The target is DNA-deoxyinosine glycosylase from Millionella massiliensis.

Target sequence: MKILHSFDPVVTPASRILILGTMPGVASLRKQEYYGFPHNAFWRIIAALTDHDTVPDVYEERLEMIRCGGMALWDVCHSCRRVGSLDSNILDEVPNDIVGLLDSHPSIRTVVFNGTPAHRLFKRHIGLKTLEGREVLVMPSTSPANASWSYERKLAAWSVLKTRL

Starting nanobody, numbered sequentially along the chain: QVQLVESGGGLVQAGGSLRLSCAASGRTFKYYAMGWFRQAPGKERESVAAINSGGSRTHYADSVKGRFTISRDNSKNTVYLQMNSLKPEDTAVYYCAAGGSLGLGIEPRVHYWGQGTQVTVSS

Predicted structure:
Amino acid sequence: MKILHSFDPVVTPASRILILGTMPGVASLRKQEYYGFPHNAFWRIIAALTDHDTVPDVYEERLEMIRCGGMALWDVCHSCRRVGSLDSNILDEVPNDIVGLLDSHPSIRTVVFNGTPAHRLFKRHIGLKTLEGREVLVMPSTSPANASWSYERKLAAWSVLKTRL
Amino acid sequence: QVQLVESGGGLVQAGGSLRLSCAASGRTFKYYAMGWFRQAPGKERESVAAINSGGSRTHYADSVKGRFTISRDNSKNTVYLQMNSLKPEDTAVYYCAAGGSLGLGIEPRVHYWGQGTQVTVSS
């Protein structure tokens, strides 16, 4: 039996946008970094949205792009259990207290799901009604597993956030 | 929290020049887009110029293009506005601003404002 835990949120009192994935992937868990897999487009997209010329090599500097950009990071799942080693079946999902985060950070008026699985998981375990009064956006997943979307298409879709930063 | 302190404002004759400086506190300056806004009496605050975190891209209001130049020195945590060929209509309080993307072609969202510095251009 293997119990997986997601990371603490990255958030400030000035955060305006909460970005939610489902759960950190294998590379992210190994590195203990949000979106740690090198071919995930997430950090390239964030740098572009915040007008940075490059993605910083140092993880702590990437988190500063999030904070200074008015964003926050978390995942929908706090913990889950994986049955088997390569099995995609995730059991016993326990959601993070996202409503609690939102209540304590009233400046967050936009919630962004990185991929439809995160949106579906939130709807199932927490319920979309809890987001009433806030803007909700579902973005194409930044994961390289989303191969039908080029980087340019992903960036175009995510770029609607520039007015919400 | 970031604090922004403007300096270099004052009274200047039309056709003259002035250089505004904005000193930023803390180590996070290099991660912000920076900008200058101004507010004339009885008018809305308006964007004047913006510069991205690395300094490679700038944007100017049409009314100041060719006359004003924004720049930054990330080693000194300072952003500058060089104002040349000043006109009486440039008279305003000028504010330094920091944000995630200060409207390099879109409506800006400002995270932190300076206190402002008065610029008065006389005939």
């Amino acid at each position: 039996m293997k119990i997986l835990h997601s990371f603490d949120p990255v958030v400030t009192p000035a955060s305006r946008i909460l970005i939610l994935g489902t759960m950190p992937g294998v590379a992210s868990l190994r590195k203990q970094e949000y979106y740690g897999f090198p071919h995930n487009a997430f950090w390239r997209i964030i740098a572009a949205l915040t007008d940075h010329d490059t993605v910083p090599d140092v993880y702590e500097e990437r988190l500063e792009m999030i904070r200074c950009g008015g964003m926050a990071l978390w995942d929908v799942c706090h913990s889950c259990r994986r049955v088997g080693s390569l099995d995609s079946n995730i059991l016993d999902e326990v959601p993070n207290d996202i409503v609690g985060l939102l209540d304590s950070h009233p400046s967050i008026r936009t919630v962004v799901f990185n991929g439809t699985p995160a949106h579906r998981l939130f709807k199932r375990h927490i319920g979309l009604k809890t987001l009433e009064g806030r803007e909700v956006l579902v973005m194409p997943s930044t994961s390289p597993a989303n191969a039908s979307w080029s980087y340019e298409r992903k960036l175009a879709a995510w770029s609607v956030l520039k007015t919400r930063l | 929290q970031v604090q922004l302190v403007e300096s270099g404002g004052g009274l200047v004759q039309a056709g003259g020049s002035l250089r505004l400086s904005c000193a930023a506190s803390g180590r996070t300056f290099k991660y912000y887009a920076m900008g200058w806004f101004r507010q004339a009496p009885g008018k809305e605050r308006e964007s004047v110029a913006a510069i991205n975190s690395g300094g490679s891209r700038t944007h100017y209001a049409d009314s100041v293009k060719g006359r004003f130049t924004i720049s930054r020195d990330n080693s000194k945590n300072t952003v500058y506005l060089q104002m040349n060929s000043l006109k009486p209509e440039d008279t305003a309080v000028y504010y330094c601003a920091a944000g995630g993307s200060l409207g390099l072609g879109i409506e800006p969202r400002v995270h932190y404002w300076g206190q402002g510095t008065q610029v008065t251009v006389s005939s």

Every structure and every change in binding described here is predicted by computation rather than measured.

We begin with N52->K in the binder's CDR2, and predicted binding gets worse. Neither this design nor the starting one settles into a reliable pose, so no contacts can explain the result. The starting sequence remains our working design.

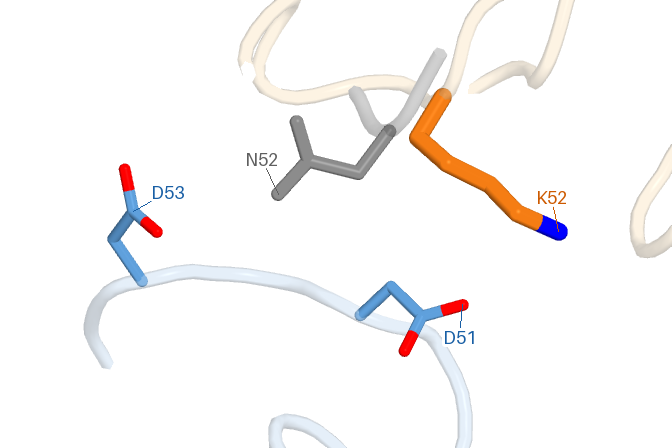
N52->K near target D51 and D53, with the old side chain in gray, the new one in orange and target residues in blue. Throughout, dashed lines are the polar contacts of just the one model drawn; some don't hold up in repeat predictions, and the text doesn't count them.

Relative to the working design, S56->Y, also in CDR2, is predicted to bind worse. Again the binder cannot be placed with confidence, leaving the cause open. Serine stays.

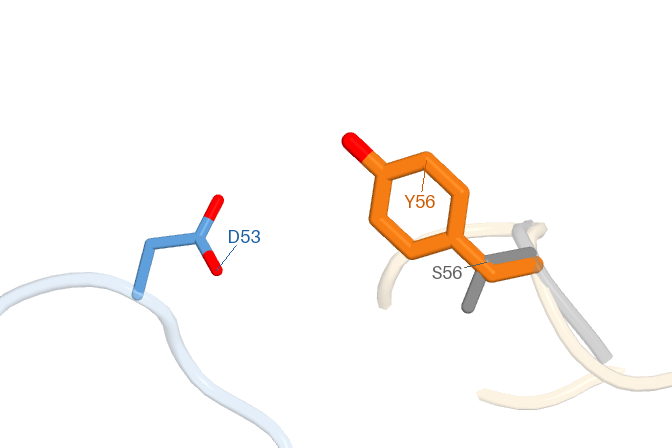
S56->Y near target D53, with the old binder laid onto the new pose.

Our calculations indicate that Y31->F in CDR1 favors complex formation. A defined pose now appears: the ring rests against the target's helical residues E61, E64 and C68, and the F31 backbone hydrogen-bonds to target H52. Only a hydroxyl has been removed, which suggests that this spot prefers a ring without a polar tip. We carry F31 forward.

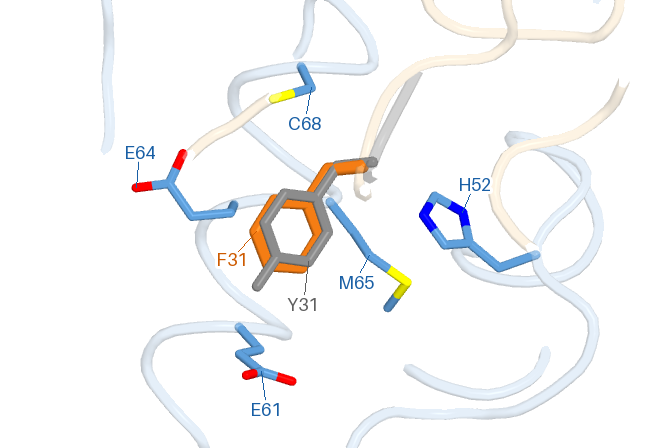
Y31->F with target H52, E61, E64, M65 and C68.

Compare F31->L/N52->Y/G54->A with the working design, and the predicted advantage lies heavily with the working design. The defined pose disappears, and with it the F31 contacts, the hydrogen bonds from binder N52 to target D51 and D53, and binder G54's faint contact with D53. Any of the three mutations could be responsible, and none is kept.

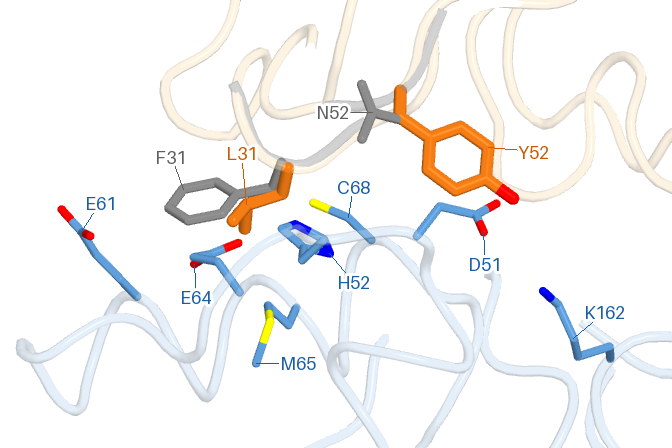
F31->L/N52->Y laid onto the earlier design's pose, near target D51, H52, E61, E64 and C68.

With A33->S/S101->M/I106->S, predicted binding improves. In CDR3, S101 only grazes target L49, T50, D51 and L165, whereas the longer methionine lies against target K162. Binder positions 33 and 106 make no lasting contact before or after. Elsewhere, binder R109 now meets target T163, and the binder's V110 backbone hydrogen-bonds to target R16. CDR3 may be better seated, though we cannot credit a single mutation. All three join the working design.

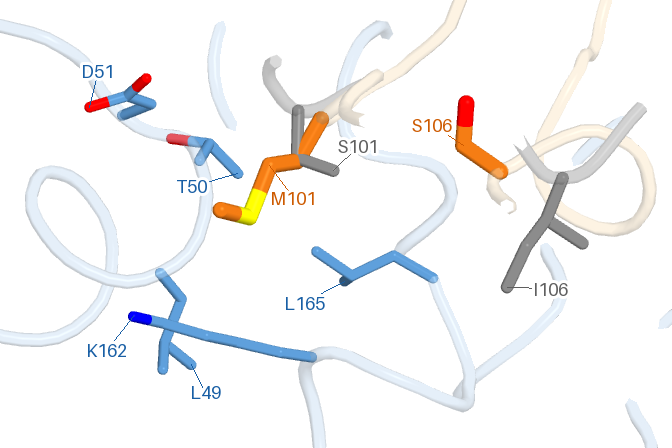
S101->M/I106->S with target L49, T50, D51, K162 and L165.

Against this new working design, S53->P in CDR2 is expected to bind better. Serine touches and hydrogen-bonds to target H52; proline gives up that bond but fits against both D51 and H52. The binder also loses F31's backbone bond to H52 and R57's packing against D51. Proline's shape and stiffness may outweigh these losses. We keep P53.

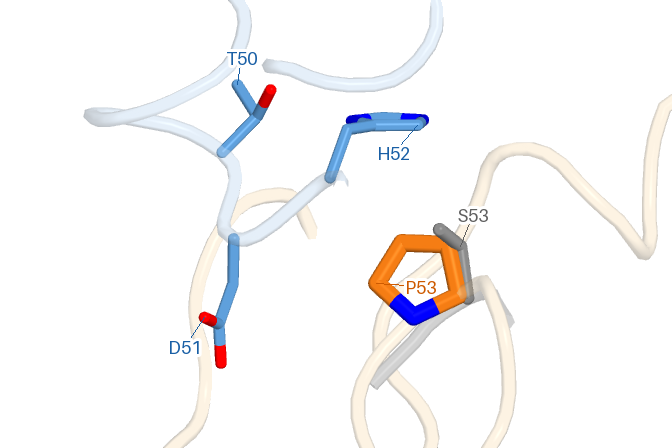
S53->P beside target T50, D51 and H52.

The calculations indicate that K30->S/P53->S/Y112->F strongly disfavors complex formation. Binder position 30 loses its salt bridge to target E61, position 53 returns to hydrogen bonding with target H52, and position 112 loses a marginal contact with target A14. Undoing the proline plausibly costs something, as may removing a positive charge beside a glutamate, but we cannot apportion the damage. The working design stands.

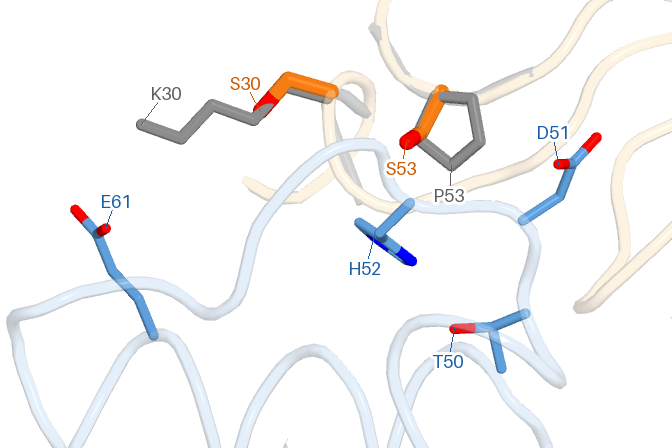
K30->S/P53->S with target T50, D51, H52 and E61.

For F31->L alone versus the working design, the predicted advantage goes to the working design. Leucine still reaches target E64 and C68 but not E61, and binder N52 loses its hydrogen bond to target D53. New contacts from binder T28, R109 and H111 do not compensate. The broad ring apparently covers this helix better than a branched chain.

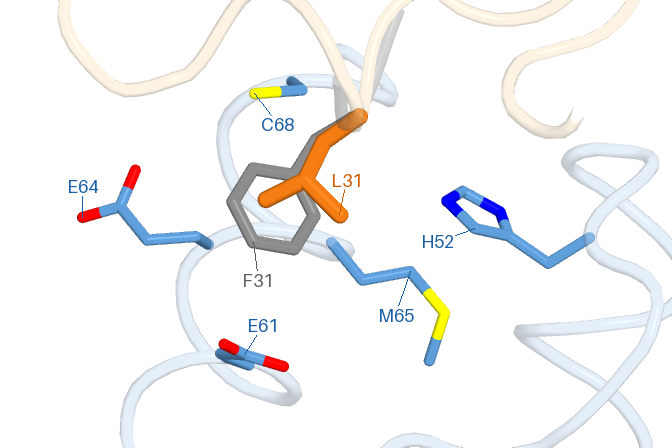
F31->L facing target H52, E61, E64, M65 and C68.

When it comes to F31->K, predicted binding gets much worse. Yet lysine retains contact with target E61, E64 and C68, and even adds a salt bridge to E61. Perhaps that bridge cannot repay the cost of replacing a rigid, nonpolar face with a flexible, charged chain. F31 stays.

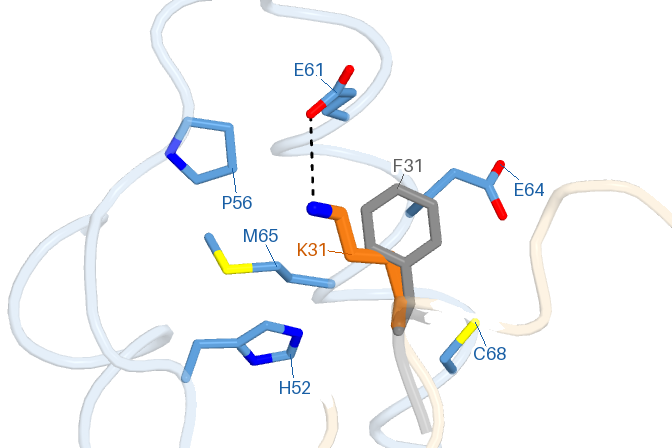
F31->K with target H52, P56, E61, E64, M65 and C68.

Relative to the working design, R57->Y in CDR2 is predicted to bind far worse. Arginine forms salt bridges with target D51 and D53 and hydrogen-bonds to the D51 backbone, while tyrosine merely brushes D51. This acidic loop appears to need the positive charge, and added CDR3 contacts do not make up for it. We retain R57.

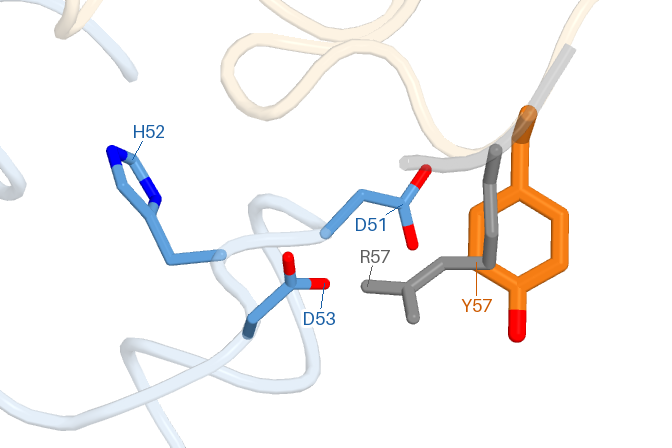
R57->Y beside target D51, H52 and D53.

By our calculations, H111->F in CDR3 disfavors complex formation. Histidine leans on target R16, and phenylalanine extends that contact to G69, G70 and L165. The contacts do not explain the decline, a reminder that touching more residues need not help. H111 remains.

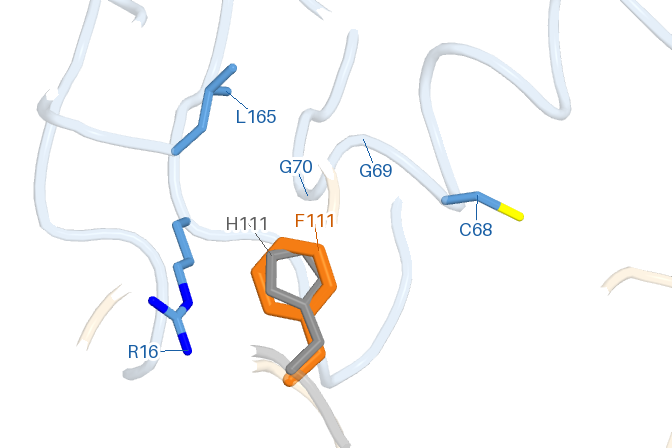
H111->F among target R16, C68, G69, G70 and L165.

Weigh F31->Y/R57->K/G100->S against the working design, and the prediction favors the working design. Tyrosine meets the same target residues as phenylalanine but restores the hydroxyl whose removal helped earlier. Lysine keeps the salt bridge to target D51 but loses the backbone bond and the bridge to D53, perhaps because it lacks arginine's forked tip. Serine presses on target G69 and L165, which glycine only skims. The separate effects remain unresolved.

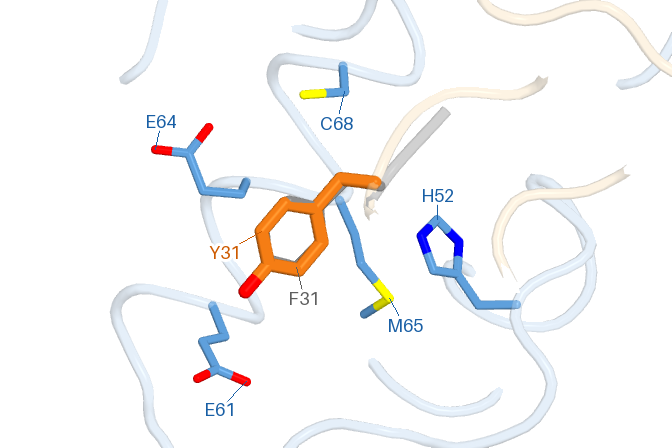
F31->Y alongside target H52, E61, E64, M65 and C68.

As for G100->E/P108->A/V110->P, all in CDR3, predicted binding weakens. Glutamate lies against target T50, G69 and L165, but binder positions 108 and 110 both lose their backbone hydrogen bonds to target R16. Binder H111 gains bonds to R16 and L165 without rescuing the design. Relocating a proline may reshape the loop unfavorably, and we discard all three mutations.

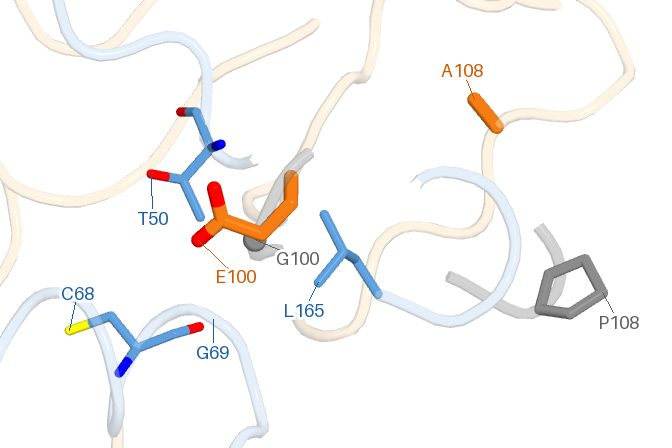
G100->E/P108->A near target T50, C68, G69 and L165.

Compared with the working design, Y32->I in CDR1 is expected to bind much worse. Tyrosine rests on target C68, which isoleucine scarcely reaches, and binder N52 loses its hydrogen bond to target D53. A short, branched side chain may fit poorly here, and it is not adopted.

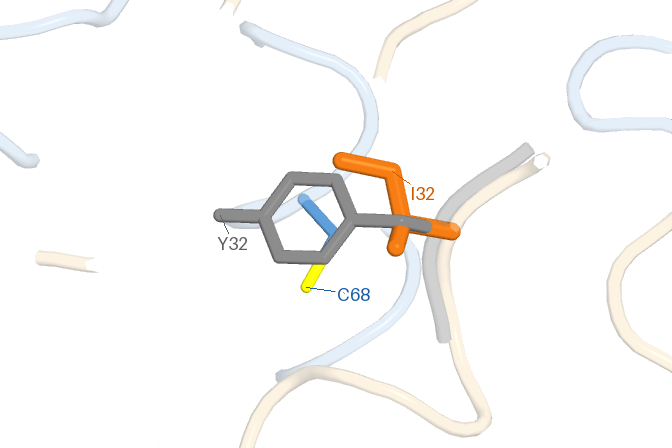
Y32->I next to target C68.

Our calculations indicate that Y32->M/R57->N/V110->Y strongly disfavors the complex. Methionine preserves contact with target C68, but asparagine forfeits arginine's salt bridges and hydrogen bond, only grazing target D53. The backbone bonds from binder positions 108 and 110 to target R16 also vanish. Losing R57 is a likely contributor, given R57->Y, though it is not isolated here. The working design is unchanged.

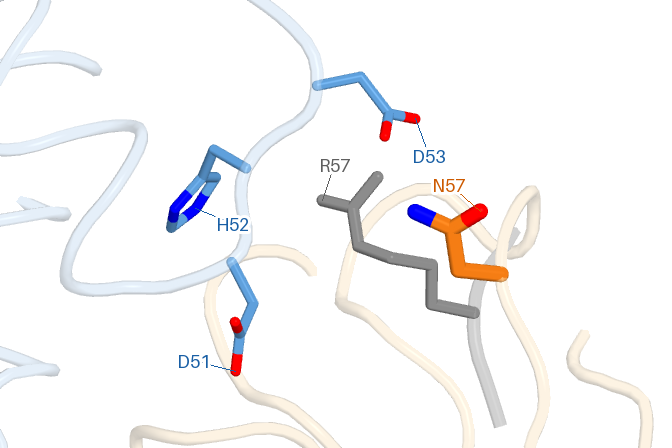
R57->N with target D51, H52 and D53.

In Y32->R versus the working design, the predicted advantage goes to the variant. Both side chains sit against target C68, so the contacts do not account for the gain. Arginine may combine sufficient reach with a charge suited to the acidic surroundings, although it forms no salt bridge. We carry R32 forward.

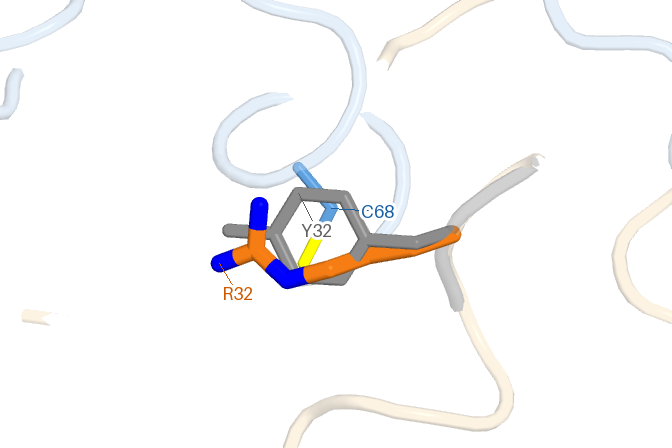
Y32->R beside target C68.

With F31->L/S56->T/H59->N, predicted binding falls sharply. Leucine again misses target E61. In CDR2, threonine keeps serine's hydrogen bond to target D53 and adds packing there, while position 59 loses a slight contact with target D51. Leucine is unfavorable alone in an earlier design, and the other mutations may deepen the loss. None is retained.

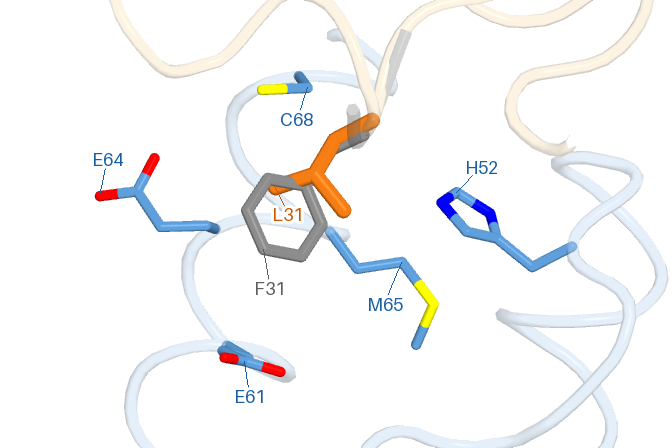
F31->L with target H52, E61, E64, M65 and C68.

The best design overall therefore carries Y31->F/Y32->R/A33->S/S53->P/S101->M/I106->S. It has a confidently modelled interface and is predicted to bind far better than the start.

Final sequence: QVQLVESGGGLVQAGGSLRLSCAASGRTFKFRSMGWFRQAPGKERESVAAINPGGSRTHYADSVKGRFTISRDNSKNTVYLQMNSLKPEDTAVYYCAAGGMLGLGSEPRVHYWGQGTQVTVSS

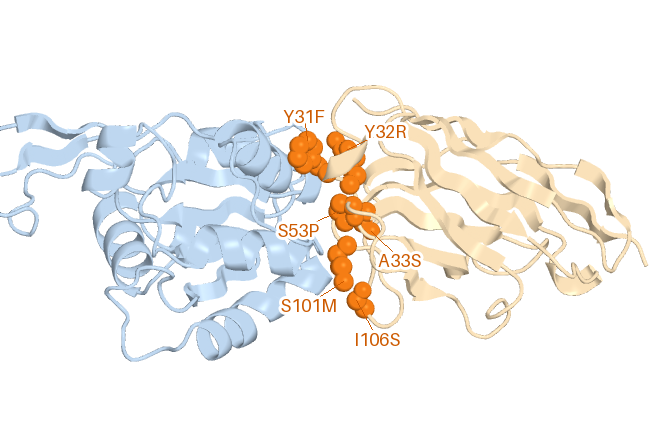
The whole final complex, with the target in pale blue, the binder in pale orange and side chains that differ from the start as orange spheres.

What does this target want from a binder? Along its helix bearing E61, E64 and C68, the predictions favor a CDR1 with phenylalanine at 31, flanked by K30 pairing with E61 and a long side chain at 32, arginine being the best tried. At the target's acidic D51 to D53 loop, they favor a CDR2 with arginine at 57 to bridge both aspartates, proline at 53 for packing, and small hydrogen-bonding residues at 52 and 56. In the favored CDR3, M101 ends up against target D51, while R109, H111 and the V110 backbone engage target R16, despite R109's like charge.

The predictions argue against leucine, lysine or tyrosine at binder position 31, isoleucine at 32, phenylalanine at 111 and replacing R57. More tentatively, they discourage changes that cost CDR3 its backbone bonds to target R16. An extra contact or salt bridge is not, by itself, a reason to expect tighter binding.